A phenylalanine, its ring projecting from a helix, marks the site where a nanobody is modelled against the B12-binding N-terminal domain of monomethylamine corrinoid protein 1 from Methanosarcina acetivorans.

Target: MANQEIFDKLTNAIATQNVAGCAQLAQEALDAGISPLDIITKGLSPGMKIIGDKFEAAEVFLPQIMMSAKAMEAAMKVLTPELEKTKVEGE

Starting nanobody: EVQLVESGGGLVQAGGSLRLFCAASGFTFSDYTMAWLRQAPGKRREWVAYIKSNGNTYYADSVRDRFTISRDNAKNTVSLQMNSLKPEDTAIYFCAALGVYVGRRRDIYLFSLHWGQGTQVTVSS

Backbone model:
């Protein structure tokens, strides 16, 4: 449950287009010992679903979803090196 | 490798027409939303038009009724017909591709966003 607060913050950062905040939150989650996969599946992906559903329903338009995509990319730049280390170490 | 290559830009007098093309490769084109955005000198990049995978089209108010976006899923191309051009339409025009990928687990949503290098459109008075 302690990790759920960080996941909720990540979800909100994506859904509200907070690019720099999303990257910072991803780093904070890593520093707290949360796996990169959990950060993606429990934090980032739910936020992308929220904004994606709104885009499909024409409740938001291209600028919002593109900025949410940029927020996700910023977080992924933080997470990808850790995912690659996990692959190598998990052999 | 995802590639988006724009073409069709150039110099045109006000009131004239141009047709832009974007050739796409490296992804399942029919699943993506394709978009045109533009950036005038000293201004923020702004969206112009986009076409969803289902064919629905959307236009910025400034270009509505003058520009038409279309896609050819067989040729992996998106085009922008620009009519009644104004000096305000002068900008670098970018093709963009936005996709949603479902990860290994079907409940994972990841967006993919790719950009072309742009093509210059200049509308003279």
């Amino acid at each position: 449950m302690a990790n759920q607060e960080i996941f909720d913050k990540l979800t909100n950062a994506i859904a509200t287009q907070n690019v720099a905040g999303c990257a910072q939150l991803a780093q904070e989650a890593l520093d707290a010992g949360i796996s990169p996969l959990d950060i993606i599946t429990k934090g980032l992906s739910p936020g992308m679903k929220i904004i994606g559903d709104k885009f499909e329903a024409a409740e938001v338009f291209l600028p919002q979803i593109m900025m949410s995509a940029k927020a996700m990319e910023a977080a992924m730049k933080v997470l990808t090196p850790e995912l690659e280390k996990t692959k190598v170490e998990g052999e | 490798e995802v590639q988006l290559v724009e073409s069709g830009g150039g110099l045109v007098q006000a009131g004239g027409s141009l047709r832009l093309f974007c050739a796409a490769s490296g992804f399942t084109f029919s699943d993506y939303t394709m978009a045109w955005l533009r950036q005038a000198p000293g201004k923020r990049r702004e969206w112009v038009a986009y076409i969803k995978s289902n064919g629905n089209t959307y236009y910025a108010d400034s270009v509505r009724d003058r520009f038409t976006i279309s896609r050819d899923n067989a040729k992996n191309t998106v085009s922008l017909q620009m009519n009644s051009l104004k000096p305000e339409d002068t900008a670098i025009y970018f093709c963009a591709a936005l996709g949603v990928y479902v990860g290994r687990r079907r409940d994972i949503y990841l967006f993919s966003l790719h950009w072309g290098q742009g093509t210059q459109v200049t509308v003279s008075s």

Numbering is sequential along each chain and follows no antibody scheme. Nothing here is measured: structures and outcomes alike come from computation.

The phenylalanine is target F55, initially flanked by binder Y50, K52 and L98. The binder's CDR3 extends over target T41 to K49, while its framework meets target P63 and M66. Each variant is built on and compared with the parent, the best design so far.

## Variant 1: S30->R

Applied to this binder, S30->R is predicted to be neutral for binding. Neither side chain at this CDR1 position keeps a steady contact with the target, although some CDR3 contacts rearrange. The parent stays.

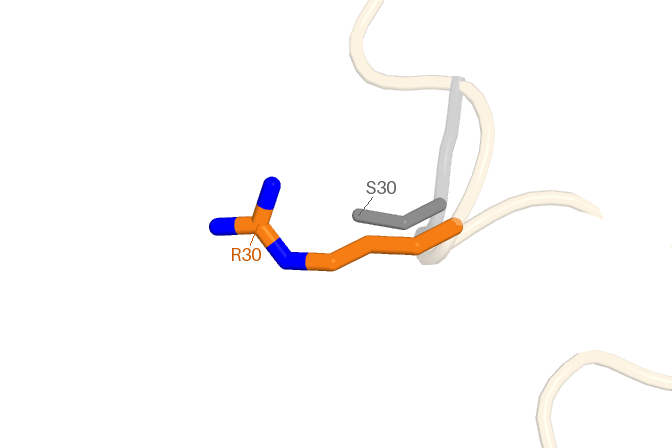
S30->R, with the old side chain gray and the new one orange; target residues, blue in close-ups, are too distant to be drawn here. These views use one predicted model apiece and draw its polar contacts as dashes; only those that persist from model to model count as bonds in the text.

## Variant 2: G99->T + F111->H

The predicted binding outcome for G99->T + F111->H, against the parent, is a slight gain. In CDR3, F111 lies against target M48, I51, I65 and A69. H111 keeps target M48 and A69, reaches M72 and hydrogen-bonds to E73. A polar ring plausibly suits this border between hydrophobic and acidic surface. Binder position 99 has no stable contact before or after, but its contribution cannot be separated. Both substitutions carry forward.

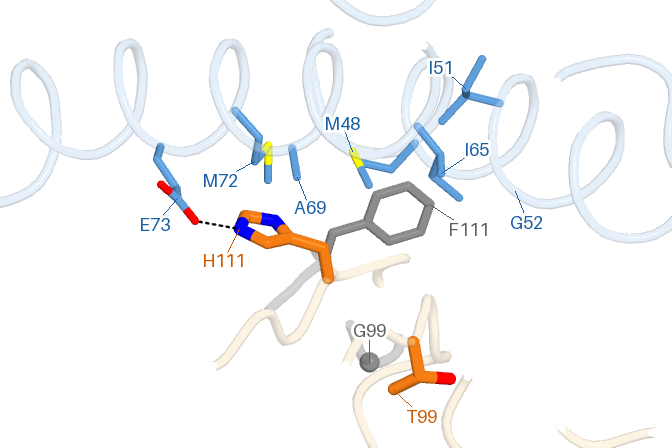
G99->T + F111->H with target M48, I51, I65, A69, M72 and E73.

## Variant 3: S53->T + V100->I

With S53->T + V100->I in place, the binder is expected to bind as before. CDR2 position 53 stays off the target. In CDR3, V100 touches target M48, G52 and I65, whereas I100 touches only I65, at no evident cost. Neither substitution is kept.

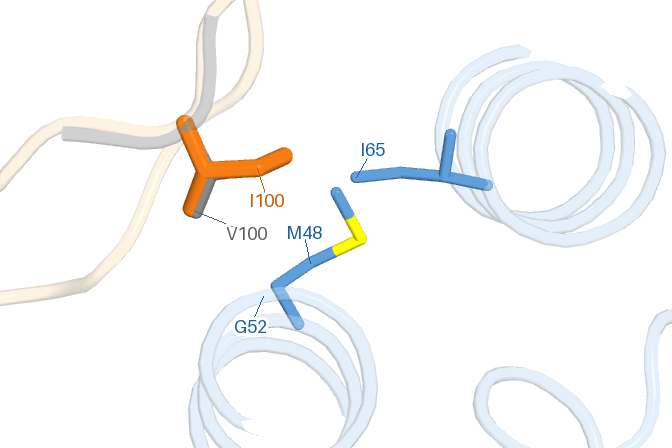
V100->I with target M48, G52 and I65.

## Variant 4: Y50->W + I108->T

Y50->W + I108->T is predicted to be strongly detrimental to binding. In the parent, CDR2 Y50 rests on target F55, F61 and L62 and hydrogen-bonds to the L62 backbone, while CDR3 I108 covers target I40 and T41. The variant cannot be placed reliably. Tryptophan lacks the hydroxyl and threonine offers less hydrophobic surface, so either could be responsible. The parent stays.

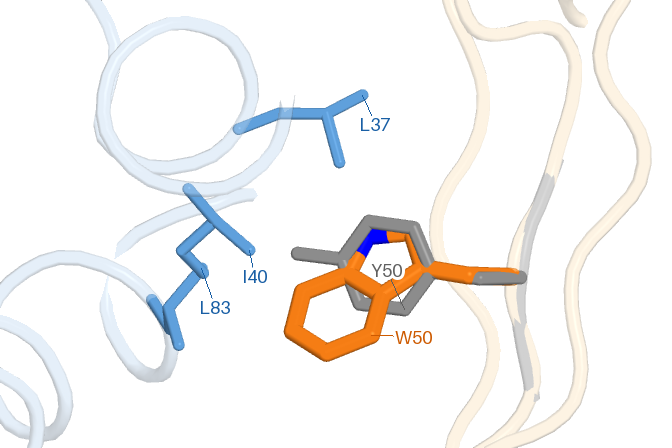
Y50->W, with the old binder laid onto the new pose, beside target L37, I40 and L83.

## Variant 5: K52->F + H111->L

For K52->F + H111->L, the computed binding outcome is a large loss. In CDR2, F52 touches target F55 and E56 but lacks the lysine's hydrogen bond to the F55 backbone. Binder L111 sits on target I65 and A69, giving up M48, M72 and E73. The pose shifts, and either lost hydrogen bond may contribute. The pair is dropped.

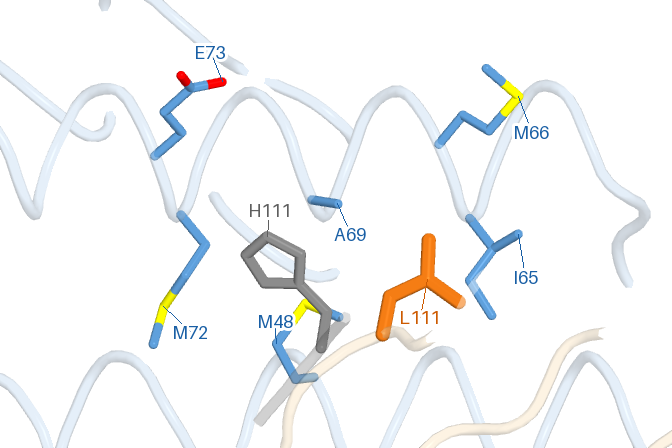
H111->L with target M48, I65, M66, A69, M72 and E73.

## Variant 6: V100->I

Carrying V100->I alone, the binder is predicted to bind much as before. Isoleucine keeps target M48 and I65 and loses G52, so this hydrophobic patch seems to accept the extra carbon without rewarding it. The parent retains valine.

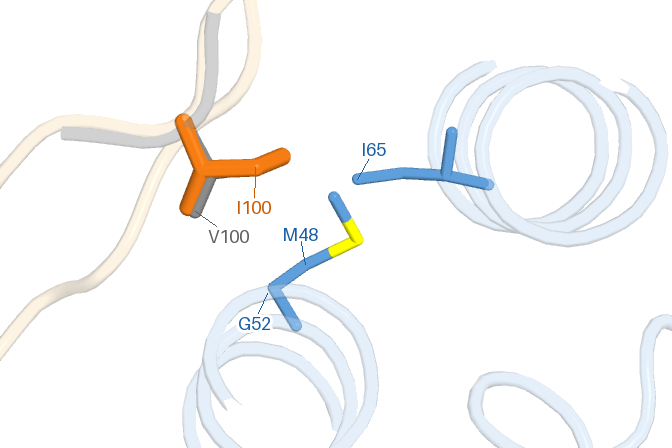
V100->I beside target M48, G52 and I65.

## Variant 7: K52->Y

Applied to the parent, K52->Y is predicted to be highly detrimental to binding. Lysine lies along target F55 and hydrogen-bonds to its backbone; with tyrosine, no dependable pose emerges. A rigid ring probably cannot reproduce the reach of a flexible chain tipped with an amine. Lysine stays.

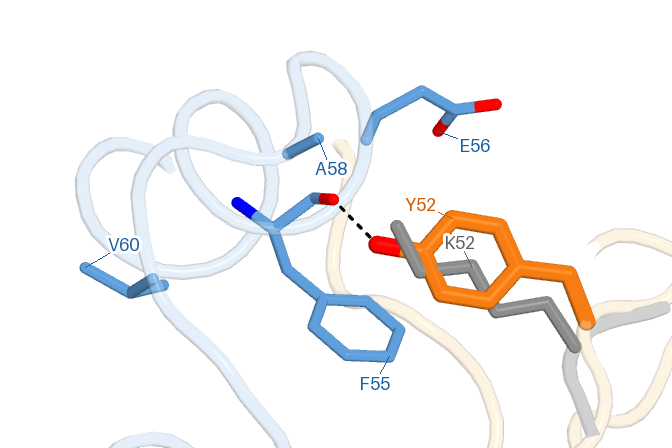
K52->Y with target F55, E56, A58 and V60.

## Variant 8: V100->I + V102->L

The modelled binding outcome for V100->I + V102->L, relative to the parent, is a gain. Binder I100 again meets target M48 and I65, while CDR3 position 102 has no lasting contact as either residue. Since V100->I alone is neutral, the gain appears to need L102, by itself or with I100, though the contacts do not explain why. This variant becomes the parent.

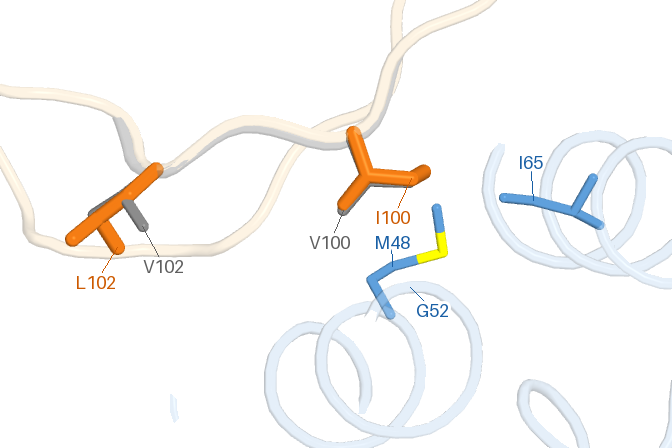
V100->I + V102->L with target M48, G52 and I65.

## Variant 9: K52->N + I100->F

Given K52->N + I100->F, the binder is expected to bind far less readily. The shorter N52 only grazes target F55 and loses the backbone hydrogen bond. Binder F100 covers target M48, G52 and I65, but binder H111 parts from target E73. Both the missing lysine and a CDR3 disturbed by the larger ring are plausible causes. Neither substitution is kept.

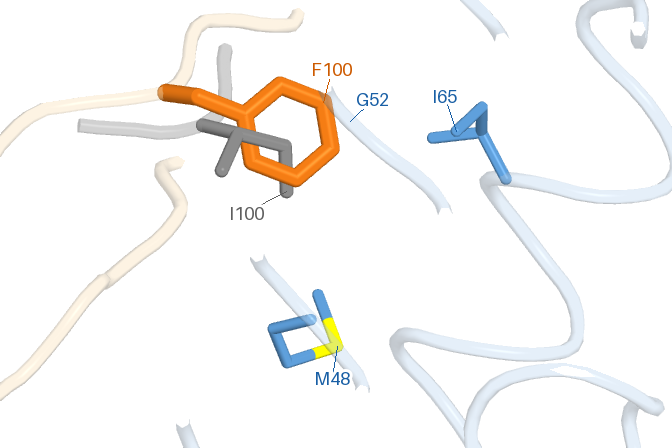
I100->F with target M48, G52 and I65.

## Variant 10: S53->T

On this parent, S53->T is predicted to be neutral for binding. Neither residue engages the target steadily. New contacts elsewhere, including a hydrogen bond from binder Y101 to target E89, bring no net benefit. Serine stays.

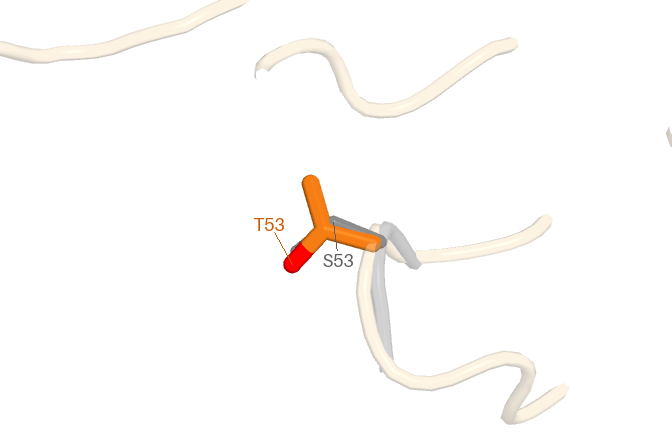
S53->T, with no target residue near enough to draw.

## Variant 11: G103->L

Compared with the parent, the predicted binding outcome for G103->L is a gain. Contacts do not account for it, as this CDR3 position has no persistent partner on the target either way. Replacing a flexible glycine may restrict the loop to a useful shape. L103 carries forward.

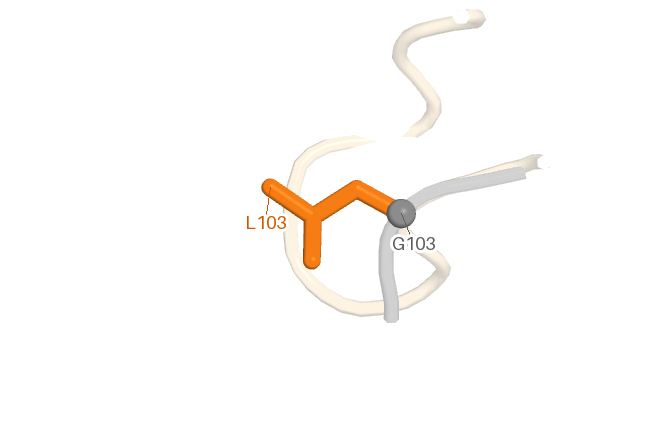
G103->L, with no target residue near enough to draw.

## Variant 12: I100->G + Y109->D

With I100->G + Y109->D, the binder is predicted to bind much less readily. In this parent, I100 covers target M48, G52 and I65. Binder Y109, also in CDR3, lies on target M48 and K49, and its backbone hydrogen-bonds to target S45. The variant's pose is uncertain, but both substitutions remove nonpolar bulk, probably uncovering target M48. Both are dropped.

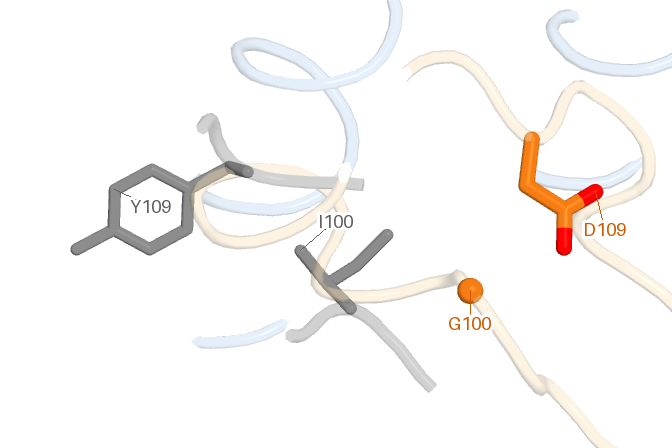
I100->G + Y109->D, with the old binder laid onto the new pose and no target residue close enough to draw.

## Variant 13: K52->N + I108->A

K52->N + I108->A is computed to be severely detrimental to binding. The parent's K52 holds the backbone of target F55, and its I108 spans target I40, T41 and S45. The variant has no trustworthy placement. Shorter side chains could weaken either region, and their effects are not separable. The parent stays.

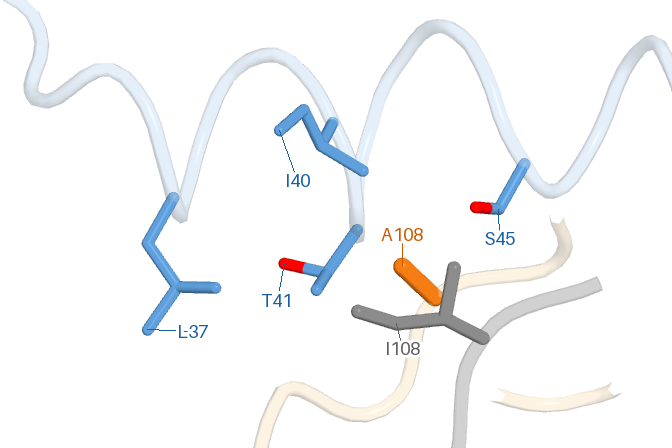
I108->A with target L37, I40, T41 and S45.

## Variant 14: K52->M + L98->F

The expected binding outcome for K52->M + L98->F is a large loss. Methionine reaches target F55 and E56 but has no amine to donate the hydrogen bond. In CDR3, L98 touches target I65, and F98 extends to M66 and A69, while binder L37 loses target M66. The missing bond, crowding by the ring, or both may be at fault. The pair is dropped.

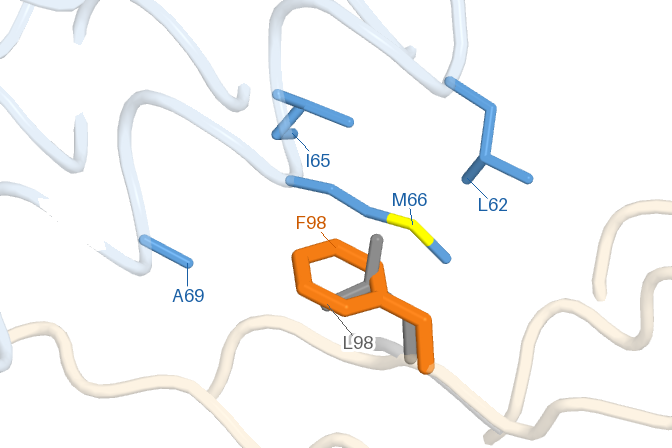
L98->F with target L62, I65, M66 and A69.

## Variant 15: H111->L

Bearing H111->L alone, the binder is predicted to bind far less readily. Leucine settles on target I65 and A69, abandoning M48, M72 and the hydrogen bond to E73. The starting phenylalanine also lacks that bond, in a design only slightly behind variant 2, so a ring that reaches target M48 may matter as well as polarity. Histidine stays.

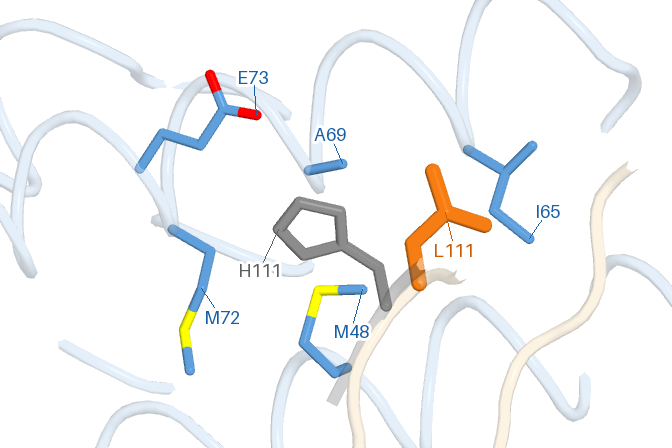
H111->L with target M48, I65, A69, M72 and E73.

## Variant 16: T33->W + I100->N

Applied together, T33->W + I100->N are predicted to be very detrimental to binding. In the parent, CDR1 T33 touches target F55, and binder I100 sits on target M48, G52 and I65. No reliable complex is obtained. Tryptophan may crowd target F55, and asparagine may be too polar for its patch. Neither is kept.

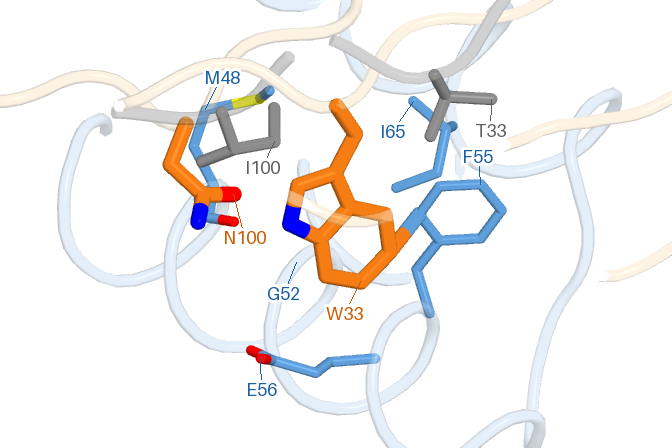
T33->W + I100->N with target M48, G52, F55, E56 and I65.

## Variant 17: Y109->L

Against the parent, the computed binding outcome for Y109->L is a large loss. Leucine touches target S45 and M48 but loses K49 and the hydrogen bond to S45. That bond comes from the binder's backbone, suggesting that the tyrosine helps position the loop. Consistent with this, binder I100 leaves target I65 and binder I108 leaves target T41. Tyrosine stays.

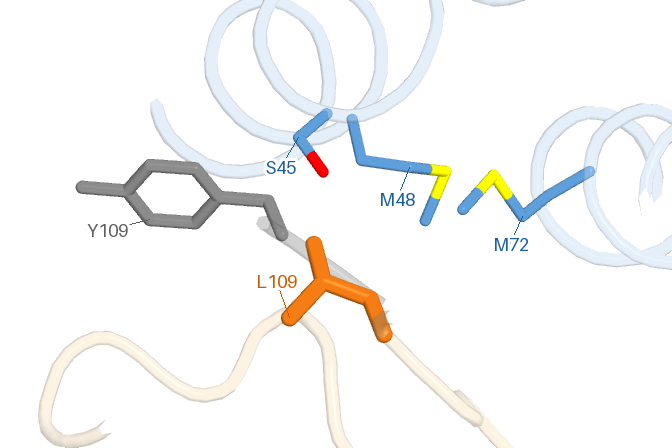
Y109->L, with the old binder laid onto the new pose, beside target S45, M48 and M72.

## The resulting design

Variant 11 is the best overall, carrying G99->T + V100->I + V102->L + G103->L + F111->H, all in CDR3. Its predicted binding is far better than that of the starting nanobody, and its interface is modelled with confidence.

Final sequence: EVQLVESGGGLVQAGGSLRLFCAASGFTFSDYTMAWLRQAPGKRREWVAYIKSNGNTYYADSVRDRFTISRDNAKNTVSLQMNSLKPEDTAIYFCAALTIYLLRRRDIYLHSLHWGQGTQVTVSS

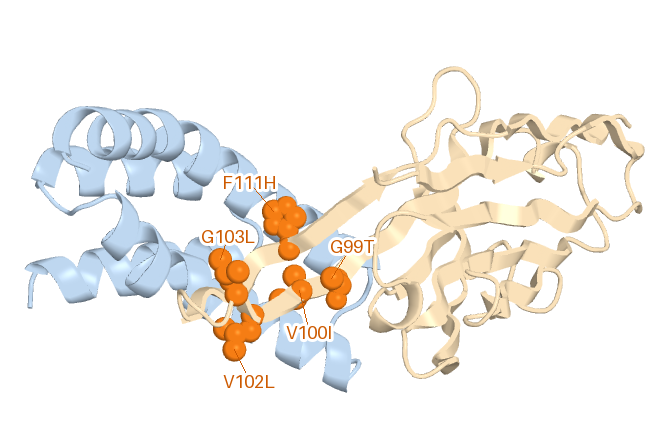
The whole final complex, with the target pale blue, the binder pale orange and side chains that differ from the start as orange spheres.

## What this target wants

Around target F55, the predictions favor side chains that both pack and hydrogen-bond to the target backbone, as binder K52 and Y50 do. Every variant replacing K52 fares far worse, although only tyrosine is tested alone. Binder T33 and Y58 also line this region, and framework L37, W47 and W115 cover target P63 and M66; Y58 and the framework are untested.

Around target M48, they favor rings at binder 109 and 111: tyrosine beside target K49 and histidine within reach of target E73. Leucine at either position is enough for a large predicted loss. Binder 100 suits valine or isoleucine. Leucines at binder 102 and 103 accompany gains without steady target contact, whereas the substitutions at binder 30 and 53 make no evident difference.

The predictions also caution against more bulk at binder 33, 50 and 98, a smaller residue in place of binder I108, and glycine, asparagine or phenylalanine at binder 100, though each of these warnings rests on paired substitutions.